Q: The target is a Panacea domain-containing protein from Adlercreutzia.

Target sequence: MANIFDVAEFILNDLDTSSTMKLQKIIFYSHAYHLVHYGSPLVNSRVEAWANGPVFPELFSKHRHSFVVAHGHFAPYAPGEKLTTSEVVSIRRALQAFRSKTGSELSELTHSEVPWVKAREGLSPSARSHNEITNAAIRSFYAVGTGANPLFAAR

Starting minibinder: SKYADLADSIAMAGEYDSVDIIELVKEIKRLAKELERTGDPEVVKEILRLLAEVIRLVREAQRAESQ

A: All structures and binding outcomes here are computed predictions, not measurements.

Q: Would the binder's A13T variant be a stronger or a weaker candidate?

A: Much weaker, by prediction. In the starting design, our first template, A13 on helix 1 rests against the target's F67. With threonine, the binder has no reliable placement, so perhaps a branched side chain does not fit there.

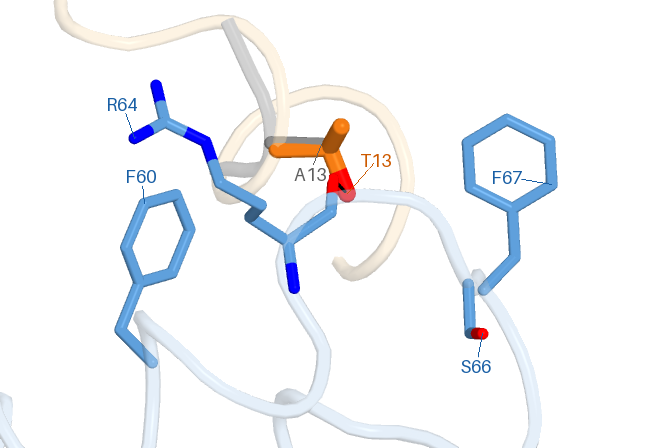
A13T beside target F60, R64 and F67, with the old side chain gray, the new one orange and target residues blue. The close-ups each come from a single predicted structure, whose polar contacts are dashed; some don't hold up in repeat predictions, and the text doesn't count them.

Q: What does I22T do to affinity?

A: It raises predicted affinity greatly, and this variant becomes the template. On helix 2, isoleucine leans on the target's S126, which threonine only grazes. Binder S9 and E15 gain hydrogen bonds to target T20 and the A51 backbone, respectively, while some other contacts go. A smaller, more polar residue may let helix 1 settle differently.

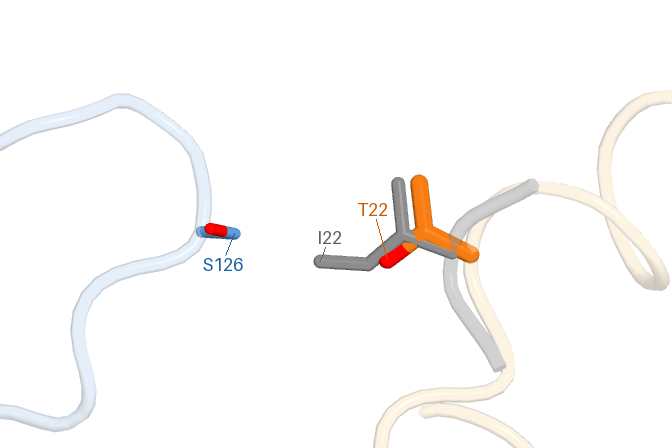
I22T beside target S126.

Q: Can E15W out-bind the template?

A: No, it is predicted to fall far short. E15, on helix 1, hydrogen-bonds to the target's N52 and A51 backbone. Tryptophan still touches target W50 and A51, but bonds to the backbone of S126 and A127 instead, apparently a poor exchange.

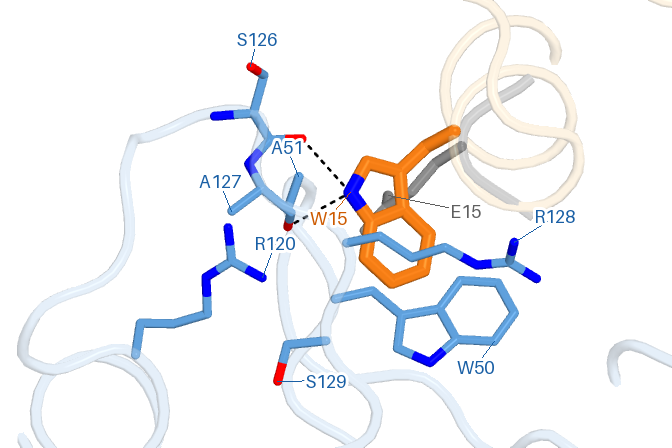
E15W among target W50, A51, S126, A127 and R128.

Q: Is S9Y affinity-enhancing, affinity-reducing or neutral?

A: Strongly affinity-reducing, as modelled. S9, on helix 1, touches the target's F67 and hydrogen-bonds to T20 and the backbone of T20 and M21. The tyrosine variant has no trustworthy bound arrangement, suggesting too little room for a ring.

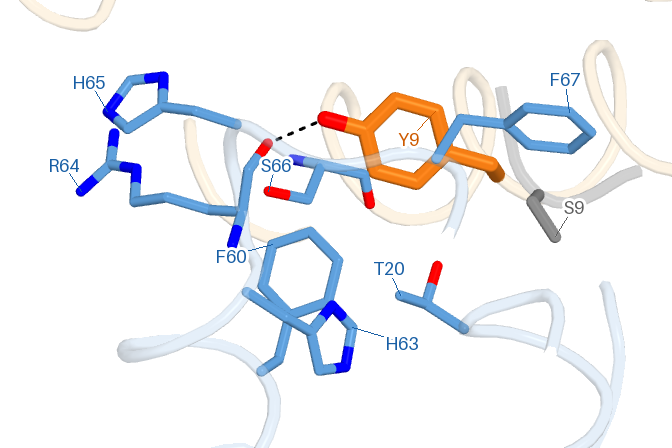
S9Y among target T20, F60, H63 and F67.

Q: Were the binder to carry M12Q, how would it fare?

A: It is expected to do far worse than the template. From helix 1, methionine nestles among the target's T20, M21, Q24, W50, V55 and F60. Glutamine hydrogen-bonds to T20 but loses Q24, W50 and V55. Its polar amide probably suits this largely hydrophobic pocket poorly.

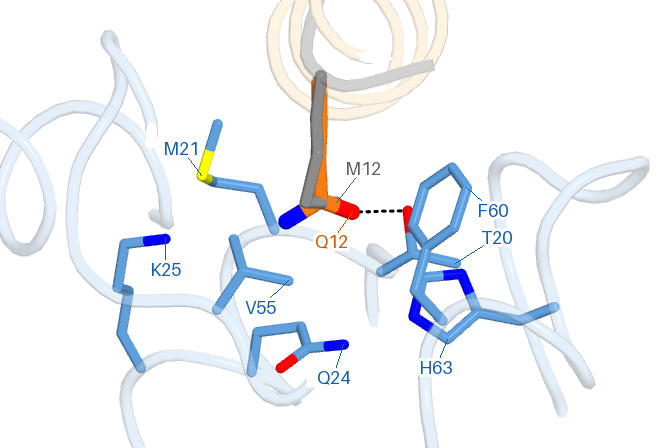
M12Q among target T20, M21, Q24, V55 and F60.

Q: Would Q62N make a stronger or a weaker candidate?

A: A much weaker one, the prediction suggests. Q62, on helix 3, hydrogen-bonds to the target's H65 and R64 backbone. The shorter asparagine keeps only the H65 bond, and binder V58 and R59 lose contacts too. The amide is unchanged, so reach seems to matter.

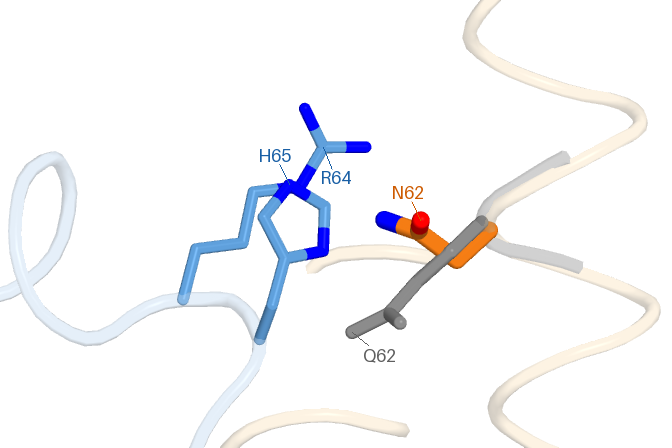
Q62N beside target R64 and H65.

Q: What happens to affinity with T22E?

A: Nothing meaningful; predicted affinity holds steady, and the template keeps T22. Both residues merely brush the target's S126, so the added charge appears to have no partner.

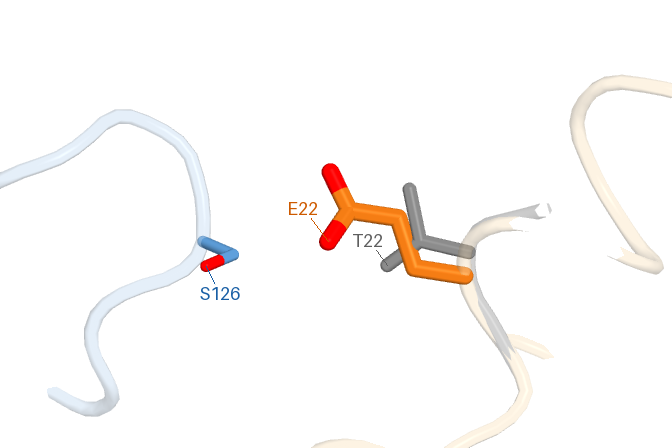
T22E beside target S126.

Q: Can S18K out-bind the template?

A: Yes, it is predicted to, and the edit is carried forward. This loop serine hydrogen-bonds to the target's R128. Lysine lies along R128 instead, and the backbone of binder E15 gains a bond to that arginine. These contacts may outweigh the repulsion between neighbouring positive charges.

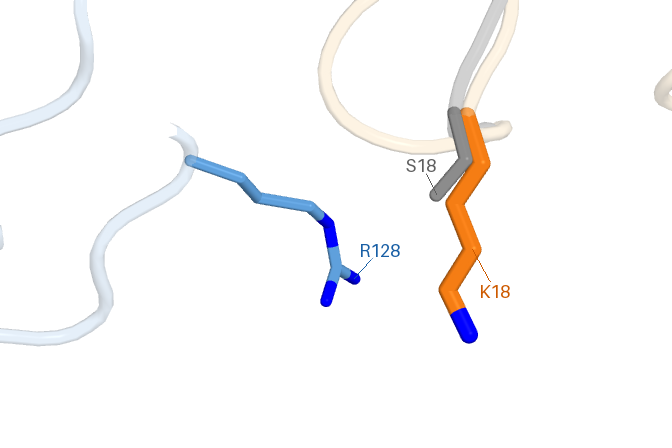
S18K beside target R128.

Q: How would you classify D8E: enhancing, reducing or neutral?

A: Affinity-reducing, by prediction. D8, on helix 1, touches the target's M21 and S104 and hydrogen-bonds to S104. Glutamate loses that bond, although binder K29 gains a salt bridge to target E108. The longer side chain may place its charge less comfortably.

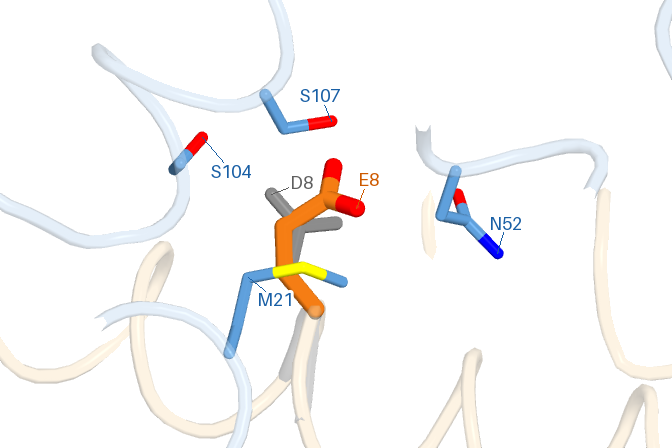
D8E among target M21, N52 and S104.

Q: How would a binder carrying A4L fare against the template?

A: Likely worse, as computed. At this helix 1 position, alanine and leucine alike scarcely reach the target's S104, and binder L6 gains contact with target F67. The contacts do not explain the decline.

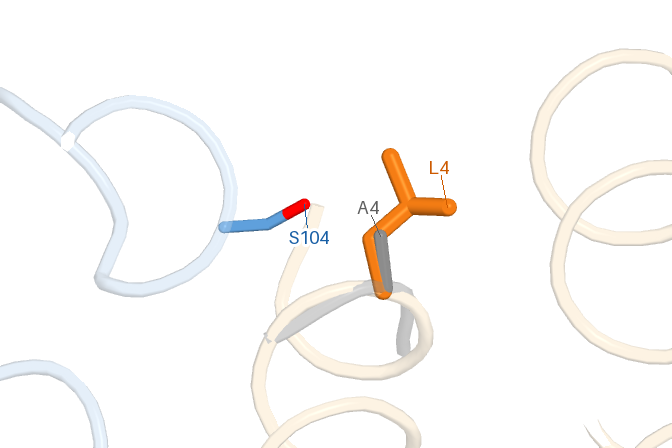
A4L beside target S104.

Q: Is the R59W variant a stronger or a weaker candidate?

A: Neither; it is predicted to be equivalent, so R59 stays. On helix 3, either residue lies against the target's F67 and hydrogen-bonds to the H65 backbone, suggesting the charge is dispensable. A new contact between binder A13 and target F60 brings no evident benefit.

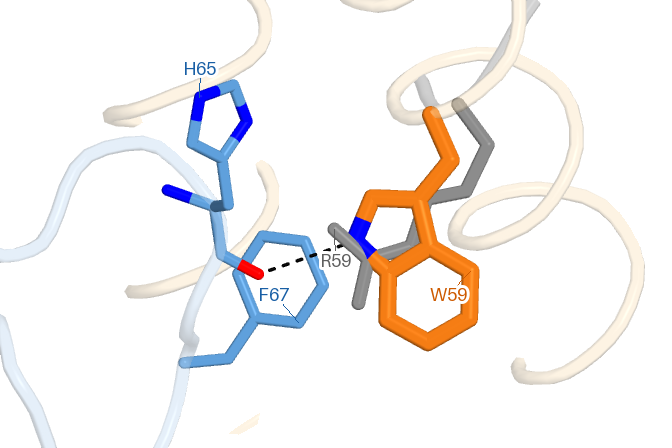
R59W beside target H65 and F67.

Q: What does K18G do to affinity?

A: Computed affinity holds steady, and the template keeps K18. Glycine nearly loses touch with the target's R128, and the bonds from binder E15 to R128 and binder S9 to the target's T20 backbone disappear. Relief from charge repulsion may offset those losses.

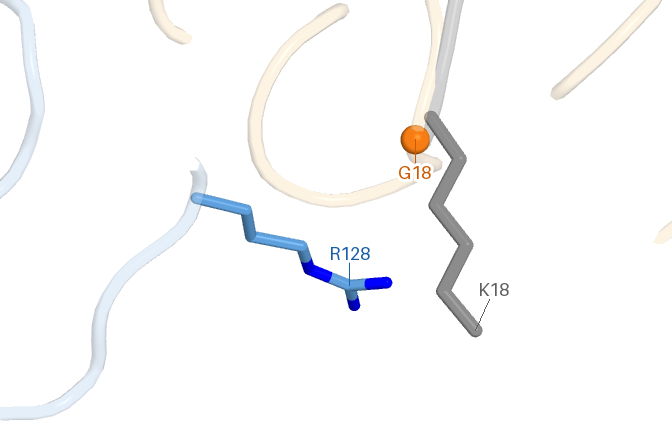
K18G beside target R128.

Q: Can the E15S variant bind better than the template?

A: No, it falls short in the prediction. Serine keeps the backbone bond to the target's R128 but gives up glutamate's contacts with W50 and A51, including the A51 backbone bond. Tryptophan loses that bond too, which suggests the site favors a long side chain that accepts hydrogen bonds.

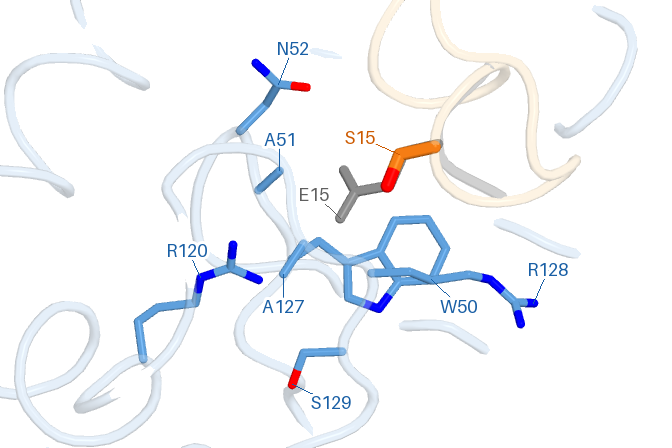
E15S among target W50, A51, N52 and R128.

Q: Does D17W count as affinity-enhancing, affinity-reducing or neutral?

A: Affinity-enhancing, as modelled, and it joins the template. At the end of helix 1, aspartate forms a salt bridge with the target's R64. Tryptophan instead covers R64 and H65 and hydrogen-bonds to the R64 backbone. Binder E15 gains a bond to the target's N52 backbone, while binder S9 loses its bonds to target T20. The broad ring may offer more than an ion pair competing with water.

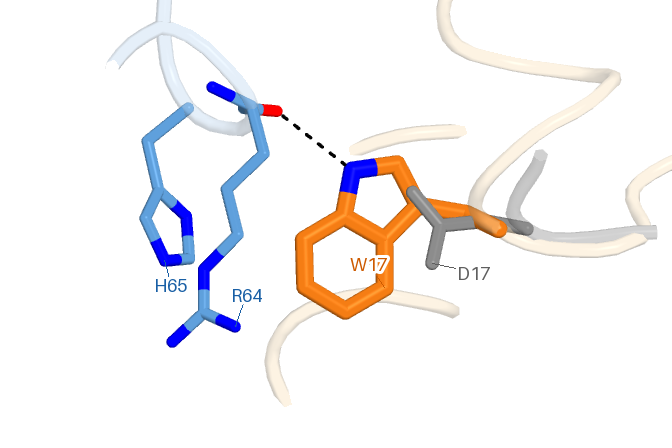
D17W beside target R64 and H65.

Q: Were the binder to carry D8L, how would it compare?

A: It is expected to be on par, so D8 stays. Leucine keeps contact with the target's S104 without aspartate's hydrogen bond. That bond therefore looks optional in this template, and its loss alone may not explain D8E.

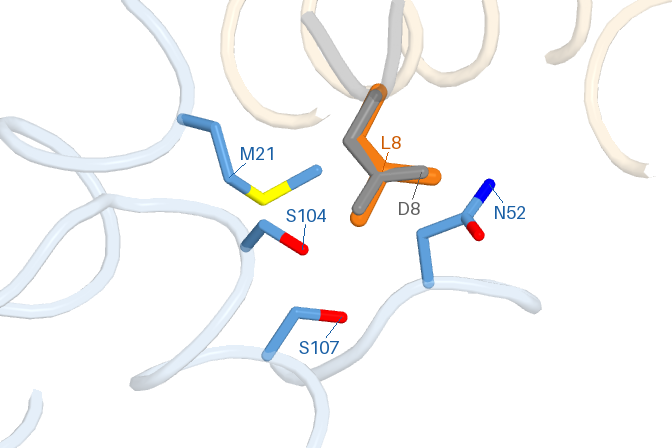
D8L among target M21, N52 and S104.

Q: Would A11R give a stronger or a weaker candidate?

A: Weaker, by prediction. A11, on helix 1, hardly meets the target's N52. Arginine reaches it and forms a hydrogen bond, but binder E15 loses its bond to the N52 backbone. The new contact may displace a more useful one.

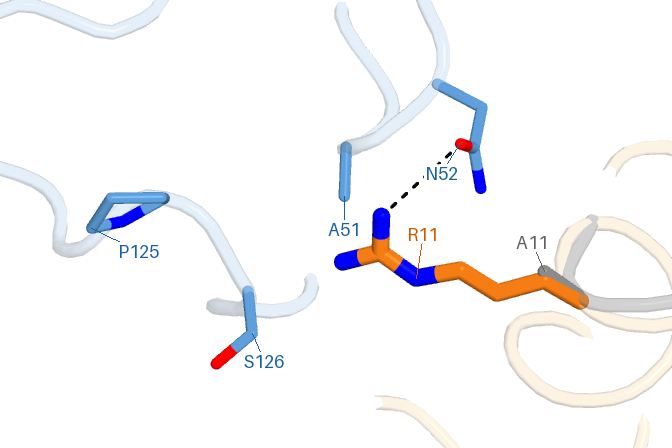
A11R among target A51, N52 and S126.

Q: How does S9V affect affinity?

A: Predicted affinity is about the same, and S9 stays. Valine keeps contact with the target's F67 but loses the M21 backbone bond, and a few other contacts shift. Set beside S9Y, this suggests size matters more here than the hydroxyl.

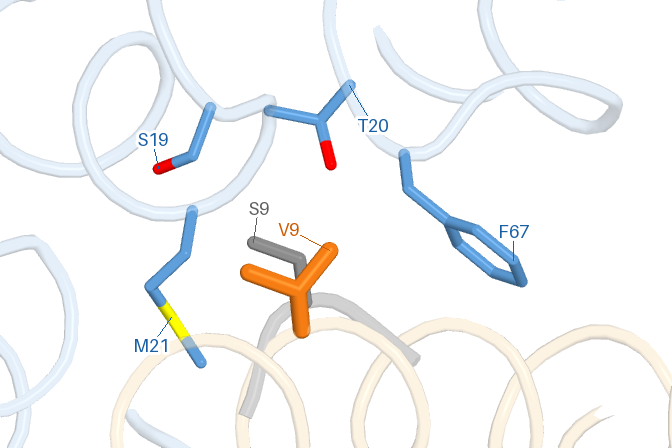
S9V among target T20, M21 and F67.

Q: Can V58W out-bind the template?

A: No, it is predicted to fall far short. V58, on helix 3, sits against the target's F67. Tryptophan reaches H65 as well, but binder I55 loses contact with F67 and binder R59 loses its bond to the H65 backbone. Despite new hydrogen bonds elsewhere, the bulk probably unseats its neighbours.

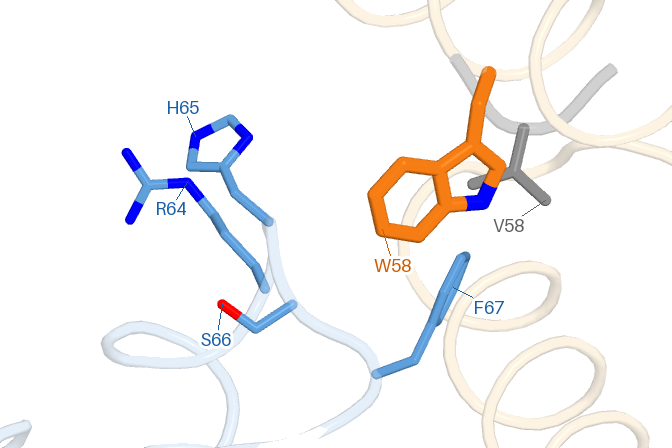
V58W beside target H65 and F67.

Q: Which design is best overall?

A: The template carrying I22T, S18K and D17W, which is predicted to bind far better than the start, with a confidently modelled interface.

Final sequence: SKYADLADSIAMAGEYWKVDITELVKEIKRLAKELERTGDPEVVKEILRLLAEVIRLVREAQRAESQ

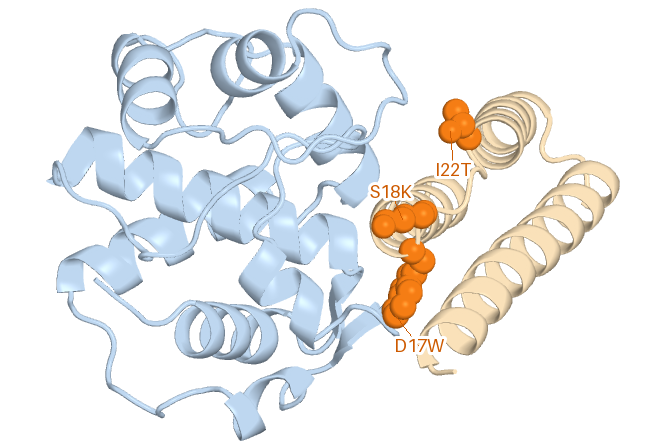
The final complex, with the target pale blue, the binder pale orange and the side chains from I22T, S18K and D17W as orange spheres.

Q: What does this target want from a binder?

A: The predictions favor an interface carried by helix 1 and supported by helix 3. On helix 1, they favor hydrophobic M12 in the pocket around target W50, V55 and F60, glutamate at 15 bonding to target A51 and N52, and tryptophan at 17 over target R64 and H65. On helix 3, glutamine at 62 is preferred to asparagine, while 59 accepts arginine or tryptophan. At the margins, threonine or glutamate suits binder position 22, lysine or glycine suits 18, and aspartate or leucine suits 8.

Around the target's F67, they favor compact binder residues: serine or valine at 9, alanine at 13 and valine at 58. They argue against rings at 9 or 58, threonine at 13, a polar amide at 12, and serine or tryptophan at 15. They also disfavor A4L, D8E and A11R, each of which adds a contact yet lowers predicted affinity.